Designing a minibinder against pantetheine-phosphate adenylyltransferase

The target was pantetheine-phosphate adenylyltransferase from Bacillaceae, an enzyme of coenzyme A biosynthesis.

Target sequence: MKAIYPGSFDPITNGHIDIINRASEFFNEILVAGLVNSKKQYLFSTEERRQLIEQSFKDNKKVKVDTFEGLLVDYMKEHNYRAIIKGLRTVTD

Starting binder, 92 residues: QKFNFLPEGDKSIVVPLNVDEEDDEDGKDFSFMVVFDGPDDEDVDEEIEKYYNKTKEKRGKPIVKIMTKEELKEFVEKAENMTFKELVKELQ

The two are predicted to dock like this:
């Protein structure tokens, strides 16, 4: 089964890389998908973000990289993704 | 770092996501989310919210299953061939 890992990745960090490496144990392919929101100002251009992700995983055959604009649900239907990888940090109240 | 739902490093959370159309005859047009301890993302949170807002079904408490590494591996292997009904039953 393949999975999508959406994010801004502005830029990708070691925390993101850790999640991708952990998810690689369960999925045959991981698409690291850079979100593009035209209303948002990013630190890096879309192409810079893509290149930084690609450099981080040049030795990992399971990892694919893409960017997209539009709804995540539509992208997943079009490209036949059913699994989303997500990170969560919760601050205890 | 304060994450109560992931007290051991290998655990993850699995959450089923409804598909937009309940009338899918093969019952395989569904999504699920696997959550790991790590960086969150506001844009991703917004997209997940939009995902939920596209379903018109009334939602009770969300289905949330904490899984060990071995449970998650088995679940992912099974999920490729599951219908949505089977997925929900597996997570209950």
């Amino acid at each position: 089964m393949k999975a999508i890992y959406p994010g801004s990745f502005d830029p990708i960090t070691n925390g993101h890389i850790d999640i991708i490496n952990r998810a690689s144990e369960f999925f045959n392919e991981i698409l690291v998908a850079g979100l593009v929101n035209s209303k948002k100002q990013y630190l890096f251009s879309t192409e810079e973000r893509r290149q930084l992700i690609e450099q981080s995983f040049k030795d990992n055959k399971k990892v694919k990289v893409d960017t997209f604009e539009g709804l995540l649900v539509d992208y997943m239907k079009e490209h036949n993704y059913r699994a989303i990888i997500k990170g969560l940090r919760t601050v205890t109240d | 770092q304060k994450f109560n739902f992931l007290p051991e490093g290998d655990k993850s959370i699995v959450v089923p996501l409804n598909v937009d159309e309940e009338d899918d005859e093969d019952g395989k047009d569904f999504s699920f989310m696997v959550v790991f301890d790590g960086p969150d993302d506001e844009d991703v949170d917004e997209e997940i919210e939009k995902y939920y807002n596209k379903t018109k079904e009334k939602r009770g408490k969300p289905i949330v299953k904490i899984m060990t590494k071995e449970e998650l591996k088995e679940f992912v292997e099974k999920a490729e061939n599951m219908t949505f009904k089977e997925l929900v039953k597996e997570l209950q």

The site centred on the target's A83–L88 strand, which paired with the binder's second strand, and included the helix carrying target I19, R22 and F26. All structures and binding effects here were model predictions, and experiments might disagree.

Candidate 1. The binder's mutations were V to I at position 19, a loop residue without steady contact, and I to L at position 48, which grazed target L72 and I84 from the first helix. The pair was predicted to strengthen binding and became the baseline. I19 reached target V73 and K77, while L48 settled against L72 and I84, suggesting better hydrophobic packing.

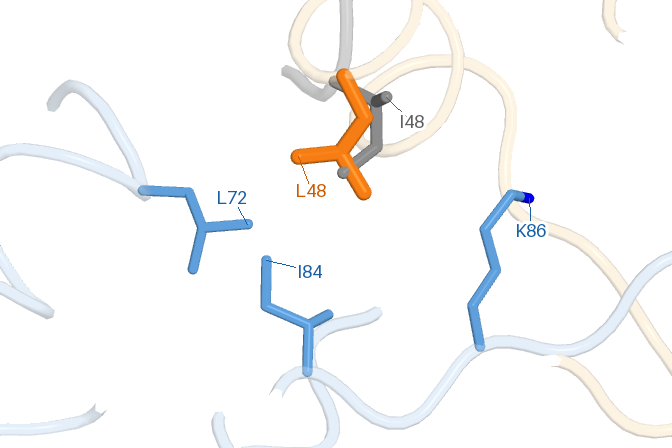
I to L at position 48 beside target L72, I84 and K86, with the old side chain gray, the new orange and target residues blue. Only one of the repeated predictions is pictured each time, with dashes for its possible hydrogen bonds; the discussion ignores those that don't recur across predictions.

Candidate 2. P to G at position 62, a loop site without steady contact, accompanied V to I at position 76, which touched target M1, F26 and F27 from the second helix. Predicted affinity held level, and the baseline stayed. I76 kept the same partners, so this greasy patch apparently accepted either branched side chain.

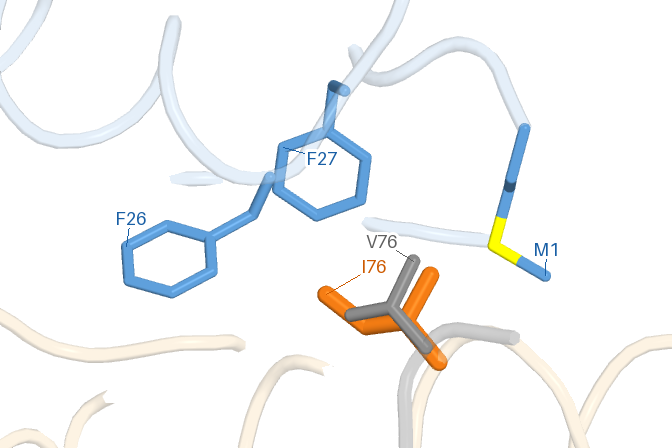
V to I at position 76, with target M1, F26 and F27.

Candidate 3. K to V at position 28 altered a loop residue whose backbone hydrogen-bonded to target R82. F to S at position 36 replaced a strand residue nestled among target I19, R22, A23, F26 and I85. A weaker binder was expected, and neither mutation was kept. V28 lost its bond. S36 preserved strand pairing but otherwise touched only I19, probably leaving a hydrophobic pocket underfilled.

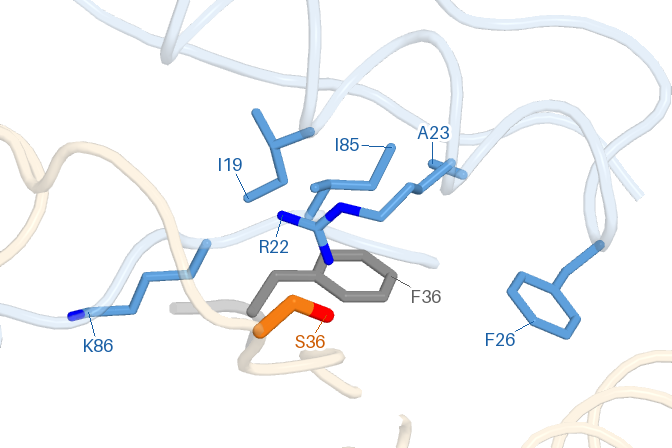
F to S at position 36, with target I19, R22, A23, F26 and I85.

Candidate 4. P to V at position 39, in the loop against target G15 and H16, came with K to E at position 73, against target F26. Predicted affinity was essentially unchanged, leaving the baseline in place. Both retained their partners, suggesting that the F26 contact did not depend on charge.

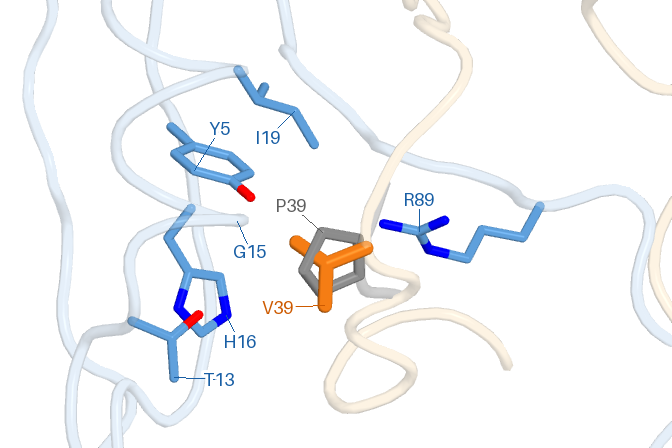
P to V at position 39, with target G15, H16 and I19.

Candidate 5. S to A at position 31 removed a strand hydroxyl hydrogen-bonded to target R82's backbone. L to I at position 48 reversed the earlier mutation beside target L72 and I84. Binding was predicted to stay similar, and the baseline remained. A31 still touched R82, and I48 retained L72. The lost hydrogen bond and I84 contact seemed dispensable.

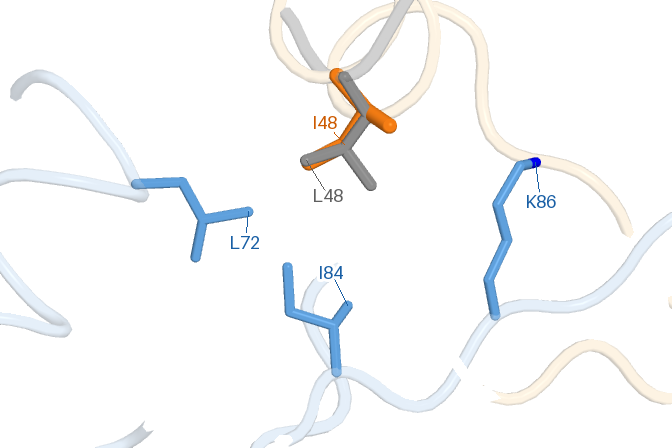
L to I at position 48, with target L72 and I84.

Candidate 6. I to A at position 19 shortened the residue against target V73 and K77, and L to V at position 72 shortened a helix residue against target F26. The model expected a comparable binder, so the baseline stood. A19 kept only V73, while V72 still met F26. Together with candidate 5, this left neither mutation from candidate 1 clearly responsible for that gain.

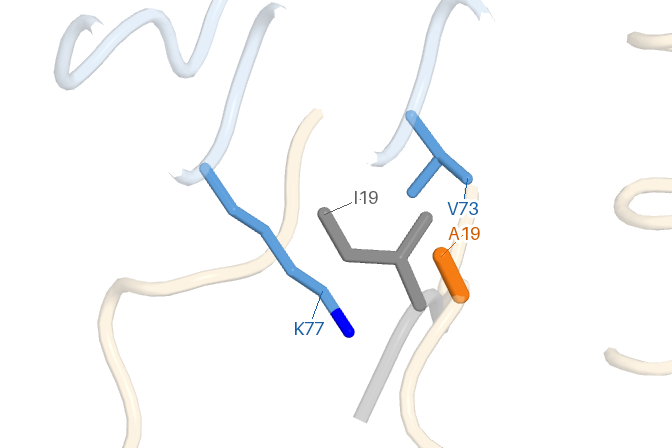
I to A at position 19, with target V73 and K77.

Candidate 7. P to T at position 39, beside target G15 and H16, joined E to W at position 47, a helix residue touching target L71 and L72 and hydrogen-bonding to the L72 and V73 backbone. Predicted affinity fell sharply, and both were discarded. The binder docked differently, with W47 against target M1, F26 and F27 and T39 grazing R82. Losing glutamate's hydrogen bonds for a bulky ring may have unseated it.

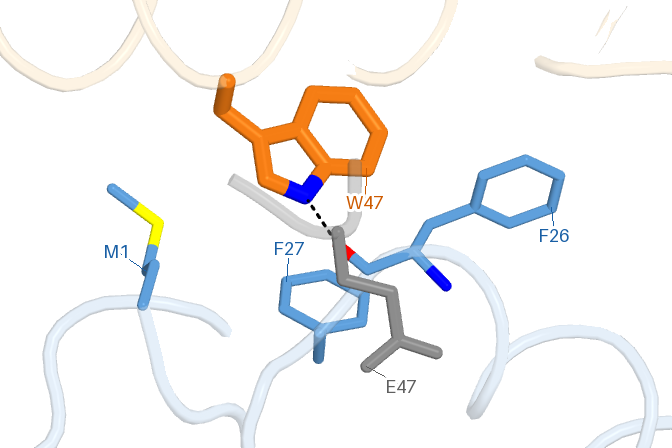
E to W at position 47, with the old binder overlaid on the new pose beside target M1, F26 and F27.

Candidate 8. D to Y at position 41 replaced a loop residue that touched target G7 and hydrogen-bonded to S8. L to W at position 72 enlarged the residue against target F26. This was expected to be a much weaker binder and was dropped. Y41 lost the S8 bonds, although its backbone bonded to target K86. W72 added target F27, but binder K73 and V76 left F26. Either ring could have crowded its surroundings.

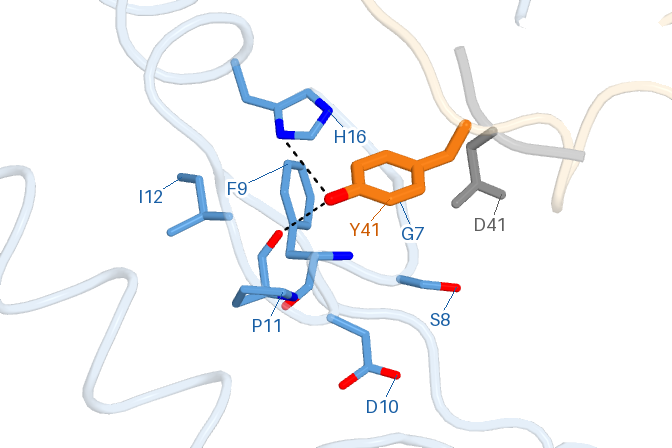
D to Y at position 41, with target G7, S8 and F9.

Candidate 9. G to R at position 38 changed a loop residue backbone-bonded to target L88 and R89, while L to A at position 72 trimmed the residue against target F26. The pair was predicted to weaken binding greatly and was set aside. A72 still touched F26. R38 formed a salt bridge with target D18 but lost the R89 bond, and binder F3, F5 and P7 left target L88. Glycine's compactness may have mattered here.

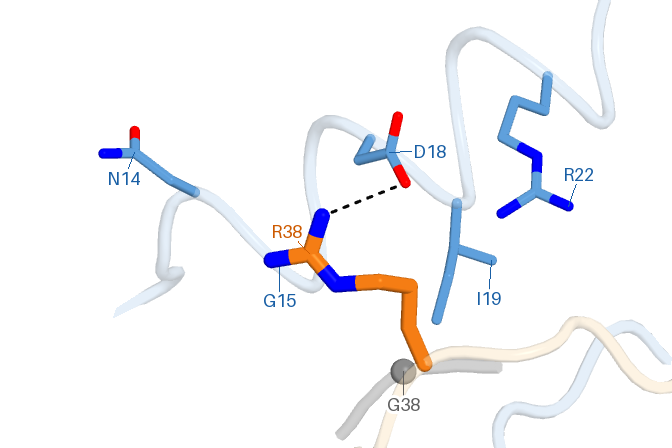
G to R at position 38, with target D18, I19 and R22.

Candidate 10. G to A at position 9, a loop residue backbone-bonded to target R22, accompanied P to S at position 39, against target G15 and H16. Predicted affinity hardly moved, and the baseline held. A9 kept its bond, while S39 merely brushed the target, suggesting that proline's packing contributed little.

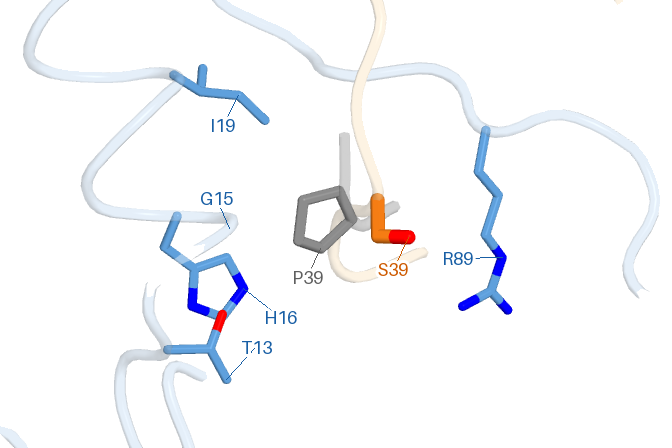
P to S at position 39, with target G15, H16, I19 and R89.

Candidate 11. D to R at position 37 changed a strand residue lightly touching target I19, R22, L88 and R89. K to Y at position 50 changed a helix residue without steady contact. Predicted affinity rose, and this became the baseline. R37 hydrogen-bonded through its backbone to R22, while Y50 found no steady partner. Aspartate had made that bond in other candidates, so the contacts did not explain the gain.

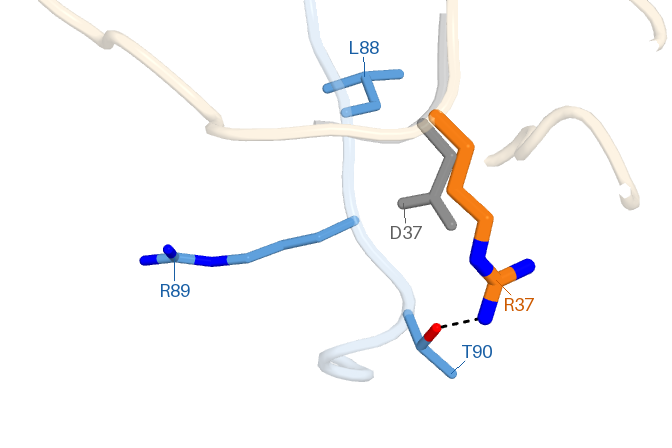
D to R at position 37, with target L88, R89 and T90.

Candidate 12. F to N at position 36, in the pocket between the target's helix and I85, came with P to K at position 39, against target G15, H16 and I19. The model expected a weaker binder, so the baseline stayed. N36 retained strand pairing but rested only against target R22, and K39 made glancing contacts. A small polar group again seemed a poor replacement for the ring.

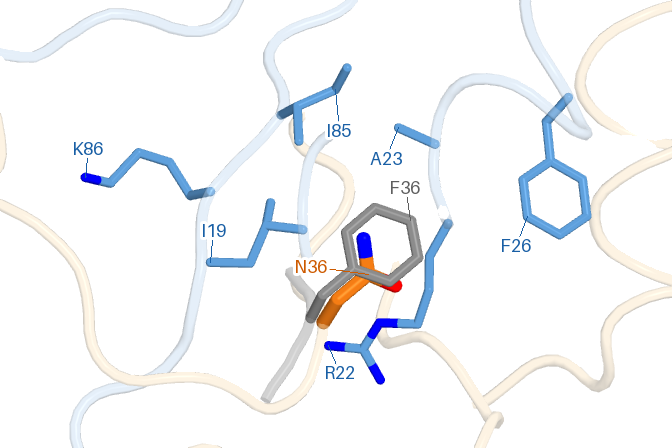
F to N at position 36, with target I19, R22, A23, F26 and I85.

Candidate 13. D to L at position 43 replaced a loop residue that hydrogen-bonded to target S8, touched L35 and formed a salt bridge with K40. Y to V at position 51 shortened a helix residue against target V73. Predicted affinity dropped steeply, and neither was retained. The binder shifted, L43 only skimmed target G87 and R89, and V51 had no steady contact. Both lost anchors plausibly contributed.

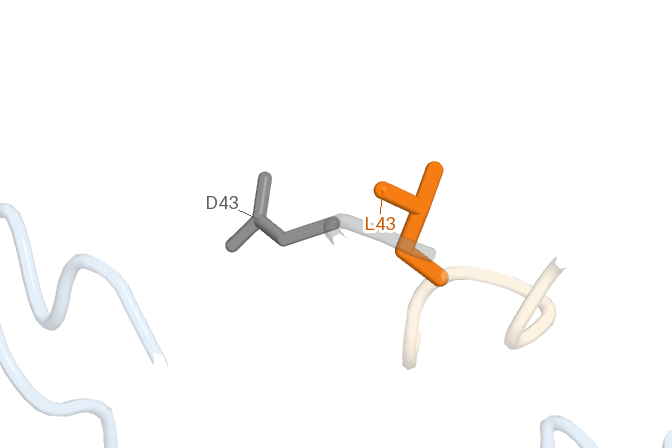
D to L at position 43, with the old binder overlaid on the new pose and no target residue near enough to draw.

Candidate 14. F to W at position 30, a loop residue against target R82, joined K to I at position 69, a helix residue touching target F26 and salt-bridged to E25. These were predicted to weaken binding and were not kept. Both retained their neighbours, but isoleucine could not pair with E25's charge, a possible cause.

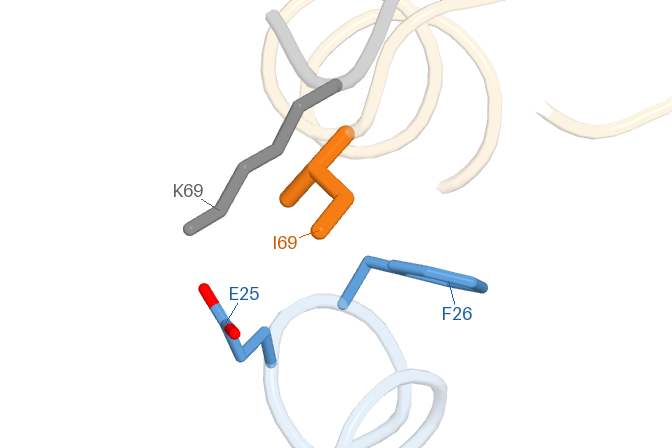
K to I at position 69, with target E25 and F26.

Candidate 15. F to W at position 5 enlarged a loop residue against target L88, and V to I at position 35 enlarged a strand residue against target K86 and L88. Predicted affinity fell, and the baseline remained. I35 kept its partners, but W5 made only faint contact with L88, perhaps because the extra bulk fitted poorly.

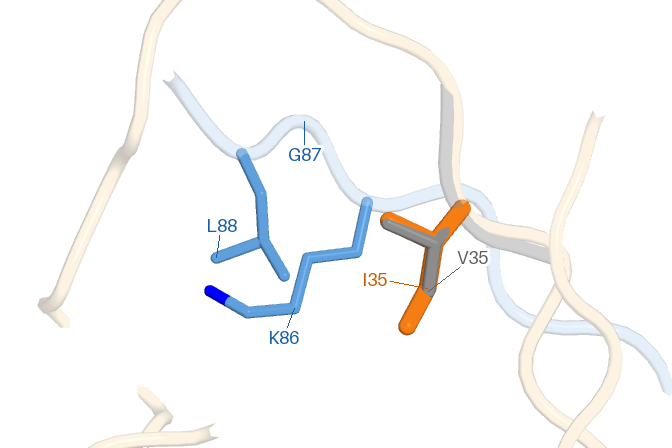
V to I at position 35, with target K86, G87 and L88.

Candidate 16. F to Q at position 36, in the hydrophobic pocket, accompanied E to L at position 47, which hydrogen-bonded to the backbone of target L72 and V73. Binding was predicted to weaken, and both were dropped. Q36 kept strand pairing but otherwise touched only target I19, while L47 had no steady contact. Either loss could have been responsible.

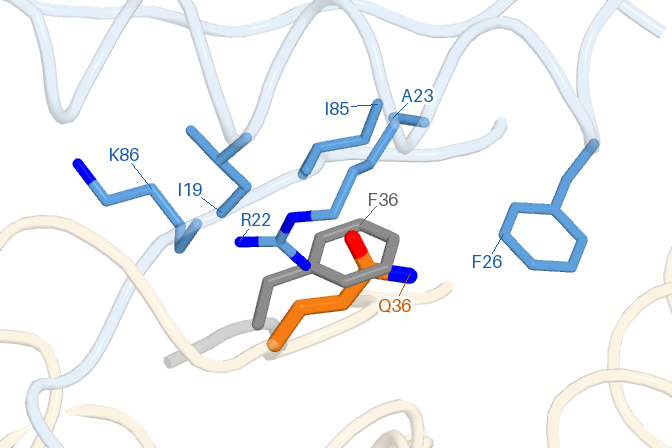
F to Q at position 36, with target I19, R22, A23, F26 and I85.

Candidate 11 was the overall best and was expected to be a much stronger binder than the start. It carried I19, R37, L48 and Y50.

Final sequence: QKFNFLPEGDKSIVVPLNIDEEDDEDGKDFSFMVVFRGPDDEDVDEELEYYYNKTKEKRGKPIVKIMTKEELKEFVEKAENMTFKELVKELQ

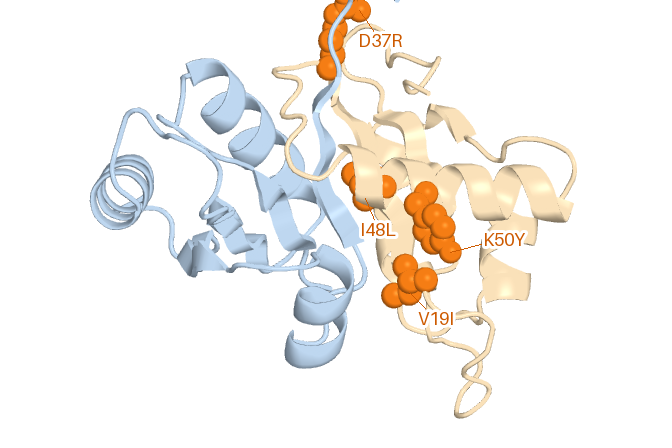
The final complex, with the target pale blue, the binder pale orange and side chains differing from the start as orange spheres.

The predictions favored a binder strand paired with target R82–L88, with aromatic F36 filling the adjacent pocket. They favored glycine at binder position 38, acidic D41 and D43 near target S8 and K40, and E47 against the backbone of target L72 and V73. Binder K69 complemented target E25, Y51 covered target V73, and medium hydrophobic residues at 72 and 76 suited target F26. Binder position 39 tolerated valine or serine.

The predictions disfavored polar replacements for binder F36, hydrophobic replacements for those charged anchors, and extra bulk near target L88. Because mutations came in pairs, each single-position preference remained an inference.